The target was the chemotaxis protein CheW from Photobacterium.

Target sequence: MKPEKIEDANSANEQIQWVTFNLENEIYGINVMDIQEVLRLSEIADVPGAPDFVMGIINLRGKVVTVIDTRKCFNLDSATITDNSRIMIVESADNVLGLLVDSVAEVIYLNRSQIDRAPKVGADENTMLIEGVAKLDDNIIILCNIENLLAKDEYKELTNLE

Starting minibinder sequence: SAIADIRSVLGELVDLLRNGLDKARIEAAFDRMFEHADADLAERLEERRAEHRDPGATEEDLIEIVVAMYVLAEQILRKLARAQ

The two are predicted to dock like this:
Amino acid sequence: MKPEKIEDANSANEQIQWVTFNLENEIYGINVMDIQEVLRLSEIADVPGAPDFVMGIINLRGKVVTVIDTRKCFNLDSATITDNSRIMIVESADNVLGLLVDSVAEVIYLNRSQIDRAPKVGADENTMLIEGVAKLDDNIIILCNIENLLAKDEYKELTNLE
Amino acid sequence: SAIADIRSVLGELVDLLRNGLDKARIEAAFDRMFEHADADLAERLEERRAEHRDPGATEEDLIEIVVAMYVLAEQILRKLARAQ
Repeated sequence: MKPEKIEDANSANEQIQWVTFNLENEIYGINVMDIQEVLRLSEIADVPGAPDFVMGIINLRGKVVTVIDTRKCFNLDSATITDNSRIMIVESADNVLGLLVDSVAEVIYLNRSQIDRAPKVGADENTMLIEGVAKLDDNIIILCNIENLLAKDEYKELTNLE
Repeated sequence: SAIADIRSVLGELVDLLRNGLDKARIEAAFDRMFEHADADLAERLEERRAEHRDPGATEEDLIEIVVAMYVLAEQILRKLARAQ
């Protein structure tokens, strides 16, 4: 009971690093291990006929990367591009995607015990975009599971754009 | 060690975000990261350093550059850990 409980408590206190970003008036977080790069906004080329969650494409060192409107993933109003807009390059469901966000804000460290997770029931846990929330200082941070950023049929639509 | 050095850089980047941006400290963090980056990560770092050295860079640009540096430092660390 004694040493094993201490090891379990230490495991619950392991910190995970999150990059925070803003969409409208809310703060979101993505595990830093899921992010490949954070880029200054470059010209996004329109793709005729693309789904409404697709902003377009960019050329990243010779690679074509689809940029999605991250606000649409959270049922928010479509993005308005500003000088603070950034593109986070992530890998999600075996796709390399650009996430257009209003701004990138901070790196935070959270223990698993600081994350308030929704109860996990059945198969729904594998499809939840929102992994949980954390309270840091006076802010609520919405923690995202990047693998569930889009629905499965939406991931299939992305392959049609290449 | 290279791992210890990059862990120190990660802490420095968080301190810059929380306690005040300083272009000389940011430049020094780039130098330390370049010592351990492979060719691919060095190319990405050089793009971020060019943004940092742009005389038009705002304070909000610097915040986002330091966050971008943190993401790259974690990737350097990951590659160093795999090579051990």

All structures and binding effects described here were computed with a model, and none was measured.

## Candidate 1: position 44

The first replacement, R to Y at position 44 in the binder's third helix, was predicted to weaken binding relative to the starting design. R44 had formed a salt bridge with the target's E37 and lain against its R61, despite their like charges. With tyrosine the binder took a different pose, in which Y44 met target residues V121 and G122 and hydrogen-bonded to the G122 backbone. The lost charge pair may have helped hold the original arrangement. The starting design remained the reference, the best design so far.

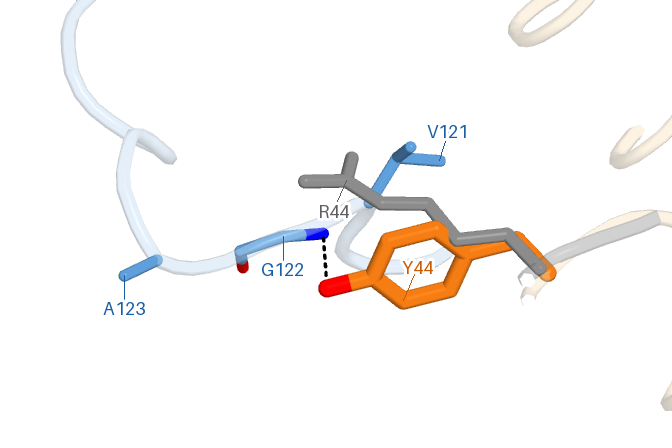
R to Y at position 44 near target V121, G122 and A123, with the old binder laid onto the new pose, the old side chain gray, the new one orange and the target's residues blue. In every panel, a dashed line is a polar contact in that particular model; the text follows the consensus of the predictions, so the two can differ.

## Candidate 2: position 64

With E to R at position 64, in the fourth helix, predicted affinity was much lower. E64 had rested against the target's R86 and V104, making a salt bridge with the former and a hydrogen bond to the backbone of the latter. The model could not place the candidate reliably. A long, positive side chain next to R86 would plausibly be repelled.

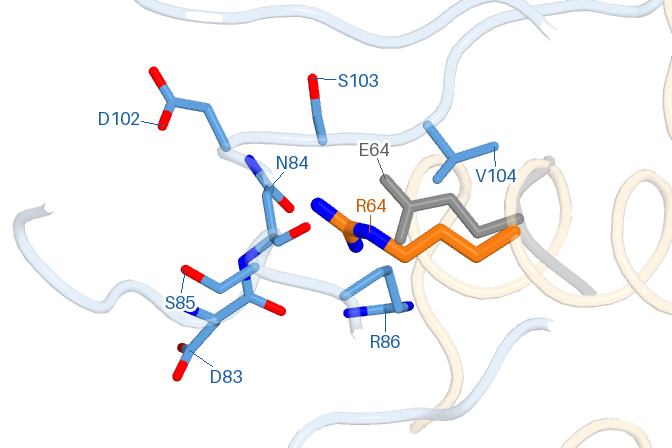
E to R at position 64, laid onto the earlier design's pose, near target N84, R86 and V104.

## Candidate 3: positions 34 and 67

This candidate combined F to L at position 34 with V to I at position 67, and it was far inferior by the score. Position 34, in the second helix, made no lasting contact with the target in either form. V67, in the fourth, sat against the target's V19, V104, E106 and V107, and isoleucine kept these neighbours while adding A105. The extra carbon may have crowded the site, or losing phenylalanine may have disturbed the binder's own core. Neither replacement was kept.

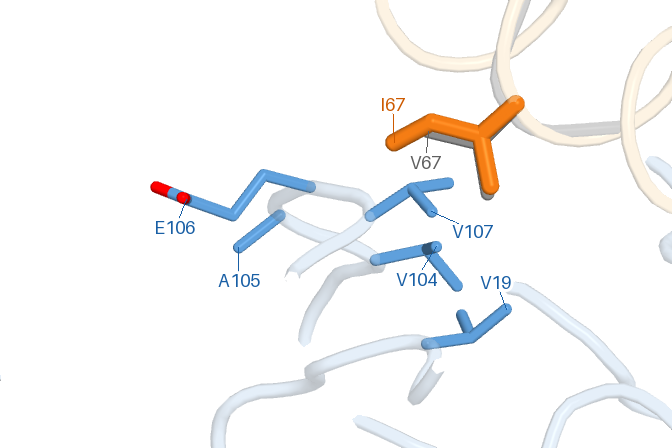
V to I at position 67, with target V19, V104, A105, E106 and V107.

## Candidate 4: positions 60 and 75

The modelled interface deteriorated with E to D at position 60 and Q to N at position 75, both in the fourth helix. Shortening residue 60 removed a marginal contact with the target's N84. N75 kept glutamine's hydrogen bond to the backbone of target I35 and added one to that of Q36, while the binder's V71 gained contact with target E37. These contacts did not explain the decline, and the reference stood.

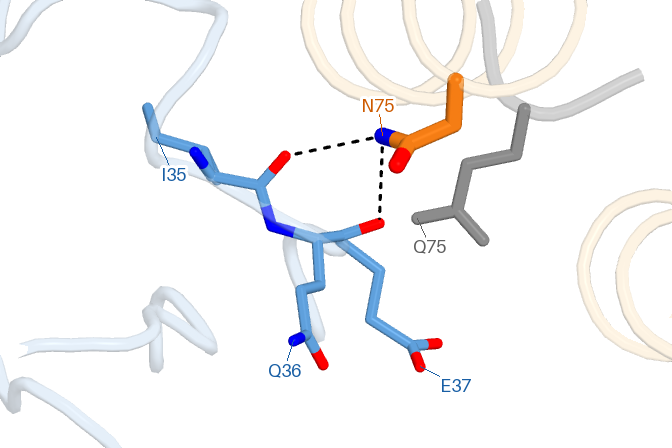
Q to N at position 75, with target I35, Q36 and E37.

## Candidate 5: position 7

Replacing R with E at position 7, in the first helix, was predicted to strengthen binding. Neither side chain touched the target consistently, so any benefit was presumably indirect. A negative charge near a helix's N-terminus can stabilize it, which was one possible explanation. This candidate became the reference.

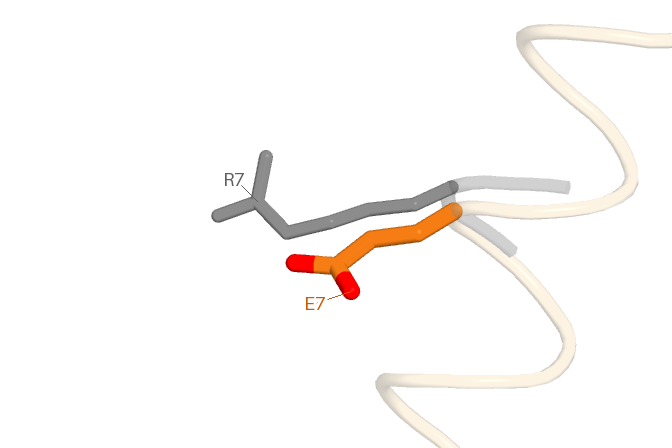
R to E at position 7, with no target residue close enough to be drawn.

## Candidate 6: position 70

Y to F at position 70, in the fourth helix, gave what was expected to be a weaker binder. Both rings lay against the target's Q17, V32 and V107, but phenylalanine lacked the hydroxyl that had hydrogen-bonded to target Y109. A new hydrogen bond from the binder's E74 to target Q17 apparently did not compensate. Tyrosine was retained.

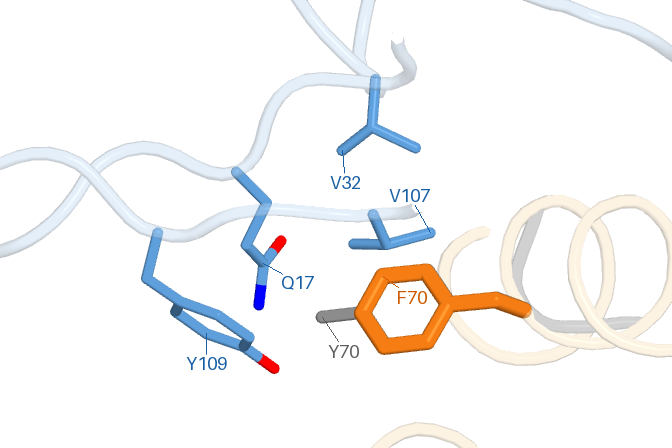
Y to F at position 70, with target Q17, V32, V107 and Y109.

## Candidate 7: position 47

Predicted affinity was lower after E to A at position 47, in the third helix. E47 had formed a salt bridge with the target's R61 while lying close to the like-charged E37. Alanine reached neither, and the binder's Q75 also lost a hydrogen bond to the backbone of target Q36. The attraction to R61 seemed to outweigh any repulsion from E37, and the glutamate stayed.

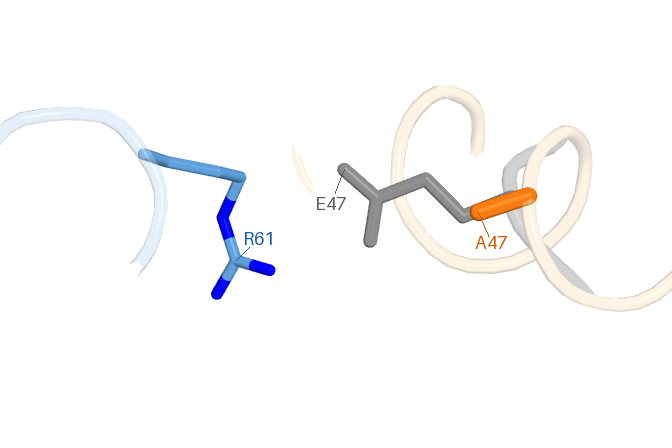
E to A at position 47, with target R61.

## Candidate 8: position 47

E to R at the same position was predicted to weaken binding sharply. The salt bridge gave way to a positive charge close to the target's R61. The binder's E43 lost contact with R61, and its A68 with target V38, although its R48 gained a hydrogen bond to the V38 backbone. Reversing the charge cost more than removing it, consistent with repulsion adding to the loss of attraction.

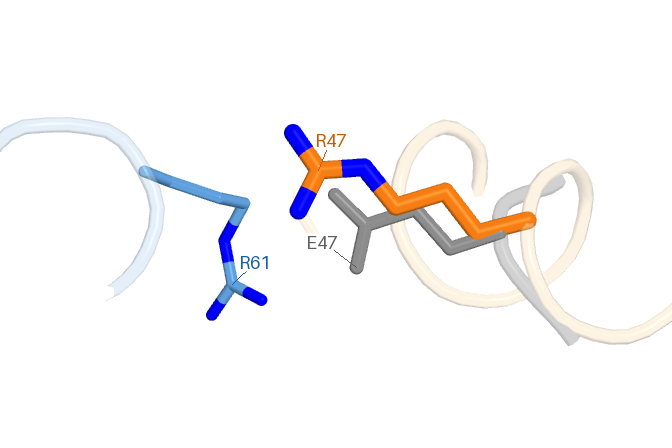
E to R at position 47, with target R61.

## Candidate 9: position 67

With V to D at position 67, the candidate was expected to be a much weaker binder than the reference. Valine had nestled against the target's V19, V104 and E106, whereas the aspartate version yielded no trustworthy complex. Burying a carboxylate against two valines, beside a glutamate, would probably be costly, since it would shed water without finding a positive partner.

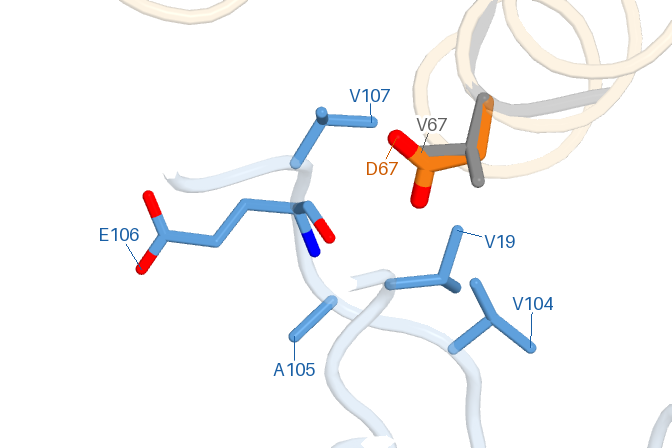
V to D at position 67, laid onto the earlier design's pose, near target V19, V104, E106 and V107.

## Candidate 10: position 61

The modelled interface deteriorated badly on replacing D with L at position 61, in the fourth helix. In the reference, D61 formed a salt bridge with the target's R86. Leucine leaned against target R40 instead and could balance the charge of neither arginine. This positive patch appeared to need an acidic partner, and D61 was kept.

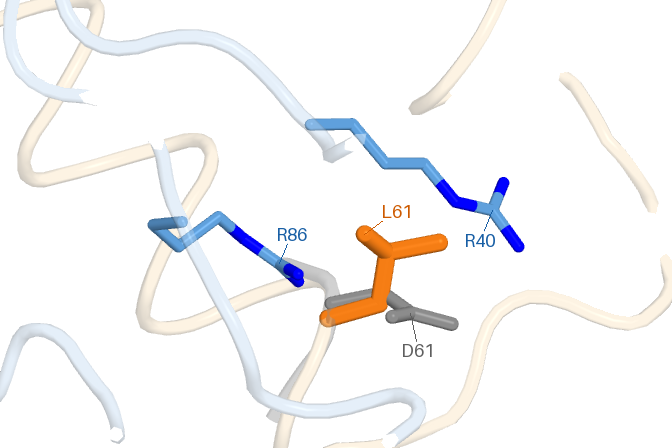
D to L at position 61, with target R40 and R86.

## Candidate 11: position 60

E to H at position 60 left predicted affinity essentially unchanged. Histidine rested against the target's N84 just as glutamate had, suggesting that this contact did not depend on a negative charge. The reference stayed as it was.

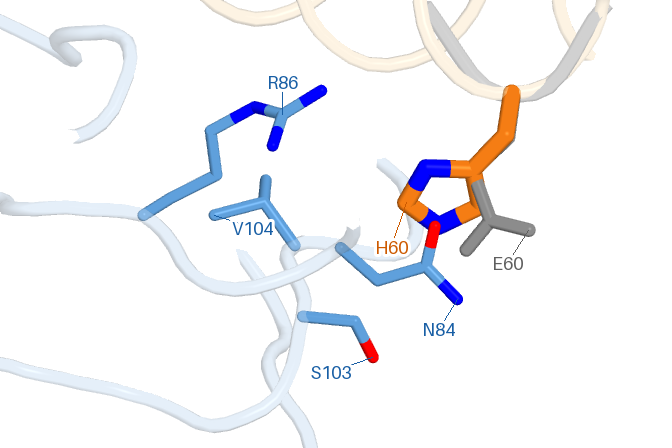
E to H at position 60, with target N84, R86, S103 and V104.

## Candidate 12: positions 14 and 64

Together, V to I at position 14 and E to D at position 64 were level with the reference by the score. In the first helix, I14 kept valine's contact with the target's Y109 and also reached V107. The shorter D64 lost touch with target V38 but preserved the salt bridge with R86. Both replacements may have been harmless, or their effects may have cancelled. Neither was carried forward.

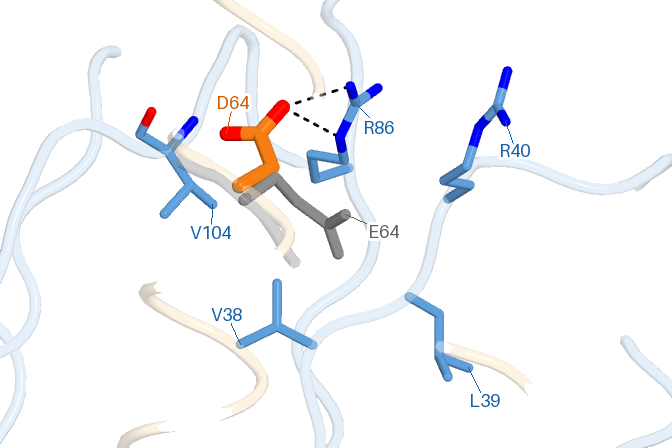
E to D at position 64, with target V38, R40, R86 and V104.

## Candidate 13: positions 60 and 67

Predicted affinity fell steeply with E to D at position 60 and V to E at position 67. No reliable binding arrangement emerged to replace the one in which E60 met the target's N84 and V67 met its V19, V104 and E106. An acid at position 67 was the likelier cause, given the result with aspartate there, although this pair alone could not establish that.

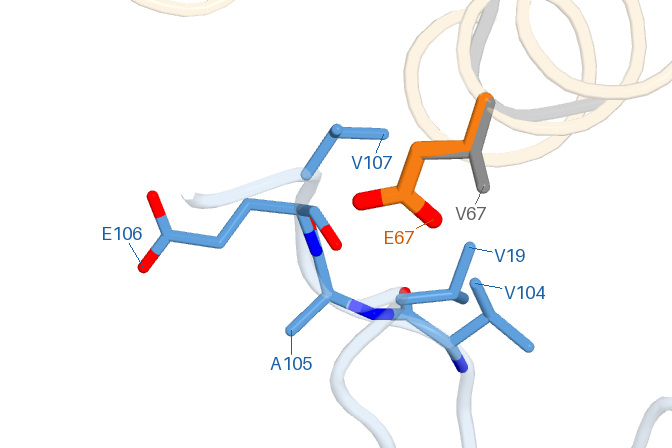
V to E at position 67, laid onto the earlier design's pose, near target V19, V104, E106 and V107.

## Candidate 14: position 51

E to P at position 51, in the third helix, was inferior by the score. Glutamate had lain along the target's R40, which proline only grazed. Proline also lacks the backbone NH that helices use for hydrogen bonding, so local distortion may have added to the loss. The replacement was dropped.

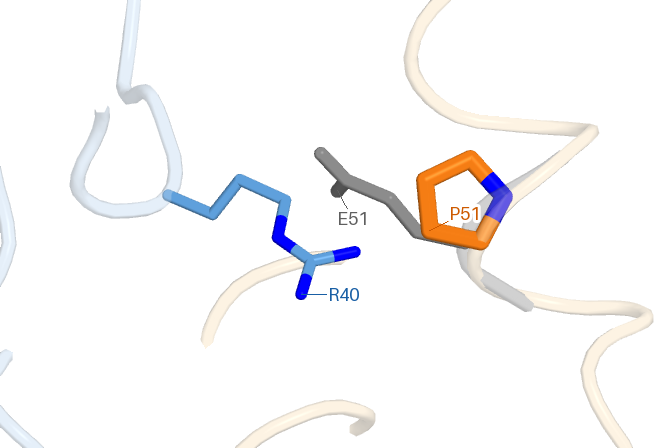
E to P at position 51, with target R40.

## Candidate 15: position 10

The modelled interface improved with L to E at position 10, in the first helix. Neither residue made a persistent contact with the target, and elsewhere the binder's Q75 lost its contact and backbone hydrogen bond with target Q36. The contacts therefore offered no explanation for the gain. The candidate, now carrying both E7 and E10, became the reference.

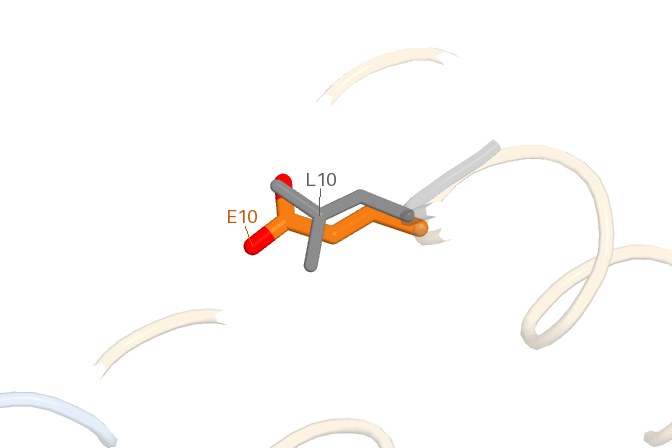
L to E at position 10, with no target residue close enough to be drawn.

## Candidate 16: positions 63 and 64

I to T at position 63 and E to A at position 64 produced what was expected to be a stronger binder. I63 had only brushed the target's V104 and A105, while threonine settled against A105. A64 still touched target R86 but gave up the salt bridge and the contact and hydrogen bond with V104. Elsewhere, the binder's V71 gained contact with target Q36, and its R44 lost a hydrogen bond to that residue's backbone.

Smaller side chains may have let the fourth helix sit more comfortably, but neither replacement could be credited alone. The salt bridge from position 64 was apparently dispensable in this setting, perhaps because the binder's D61 still paired with R86. Both replacements entered the reference.

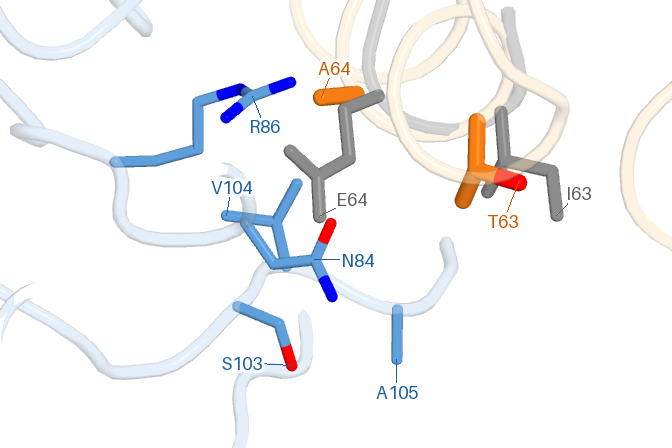
I to T at position 63 and E to A at position 64, with target N84, R86, V104 and A105.

## Candidate 17: positions 72 and 81

L to Q at position 72 and A to V at position 81, both in the fourth helix, made no clear difference to predicted binding. Q72 turned a glancing contact with the target's Q36 into a hydrogen bond to its backbone, while residue 81 had no regular target partner in either form. The binder's R78 lost its hydrogen bond to the backbone of target M33, possibly offsetting the new one. The reference was unchanged.

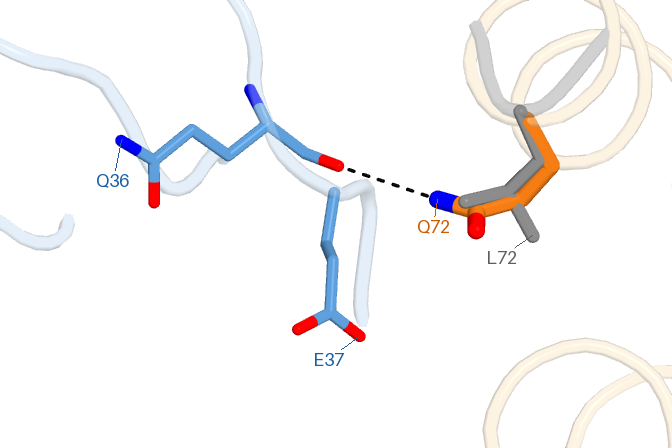
L to Q at position 72, with target Q36 and E37.

## Candidate 18: position 60

On its own, E to D at position 60 was comparable to the reference by the score and was not adopted. Aspartate kept the contact with the target's N84 and added a hydrogen bond to it, while the binder's R18 lost a salt bridge with target E106. This tolerance pointed to N75 and E67 as the likelier liabilities in candidates 4 and 13, though those were built on earlier references.

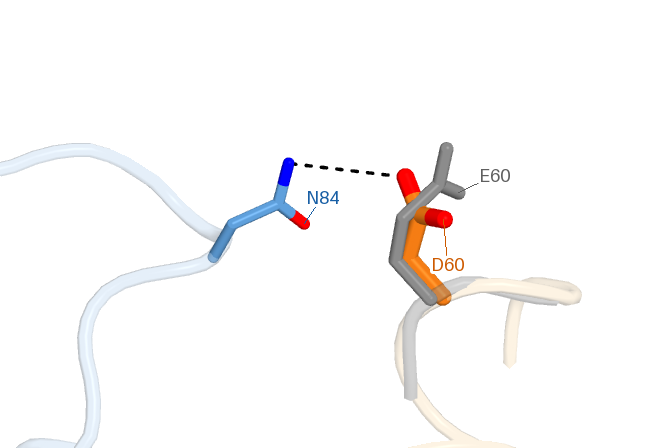
E to D at position 60, with target N84.

## The resulting design

Candidate 16 was the best overall, with a confidently modelled interface and much higher predicted affinity than the starting design. It carried R to E at position 7, L to E at position 10, I to T at position 63 and E to A at position 64.

Final sequence: SAIADIESVEGELVDLLRNGLDKARIEAAFDRMFEHADADLAERLEERRAEHRDPGATEEDLTAIVVAMYVLAEQILRKLARAQ

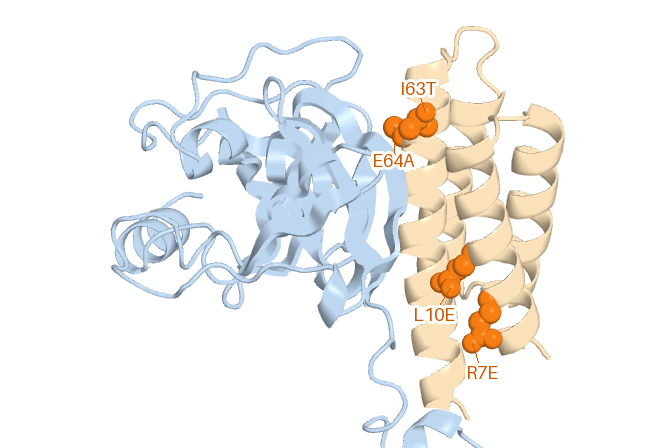
The whole final complex, with the target pale blue, the binder pale orange and the side chains that differ from the start as orange spheres.

## What the target wanted

The predictions favored a binder that laid its fourth helix across the target's strands, with a compact hydrophobic V67 against target V19 and V104. The binder's Y70 covered target V32 and V107, and its hydroxyl offered a hydrogen bond to Y109. Farther along, its Q75 and R78 hydrogen-bonded to the target backbone, though neither was tested alone.

Around this core, the predictions favored complementary charges: the binder's D61 for target R86, its E47 for target R61 and its R44 for target E37. The small pair T63 and A64 was preferred to the original residues, and position 60 accepted glutamate, aspartate or histidine. Glutamates at positions 7 and 10 helped without steadily touching the target.

The replacements to avoid, by the same predictions, were acids at position 67, arginine at 47 or 64, proline at 51, and those that removed the charge at 44, 47 or 61 or the hydroxyl at 70. Isoleucine at 67 and asparagine at 75 were also suspect, although each was tried only alongside another replacement.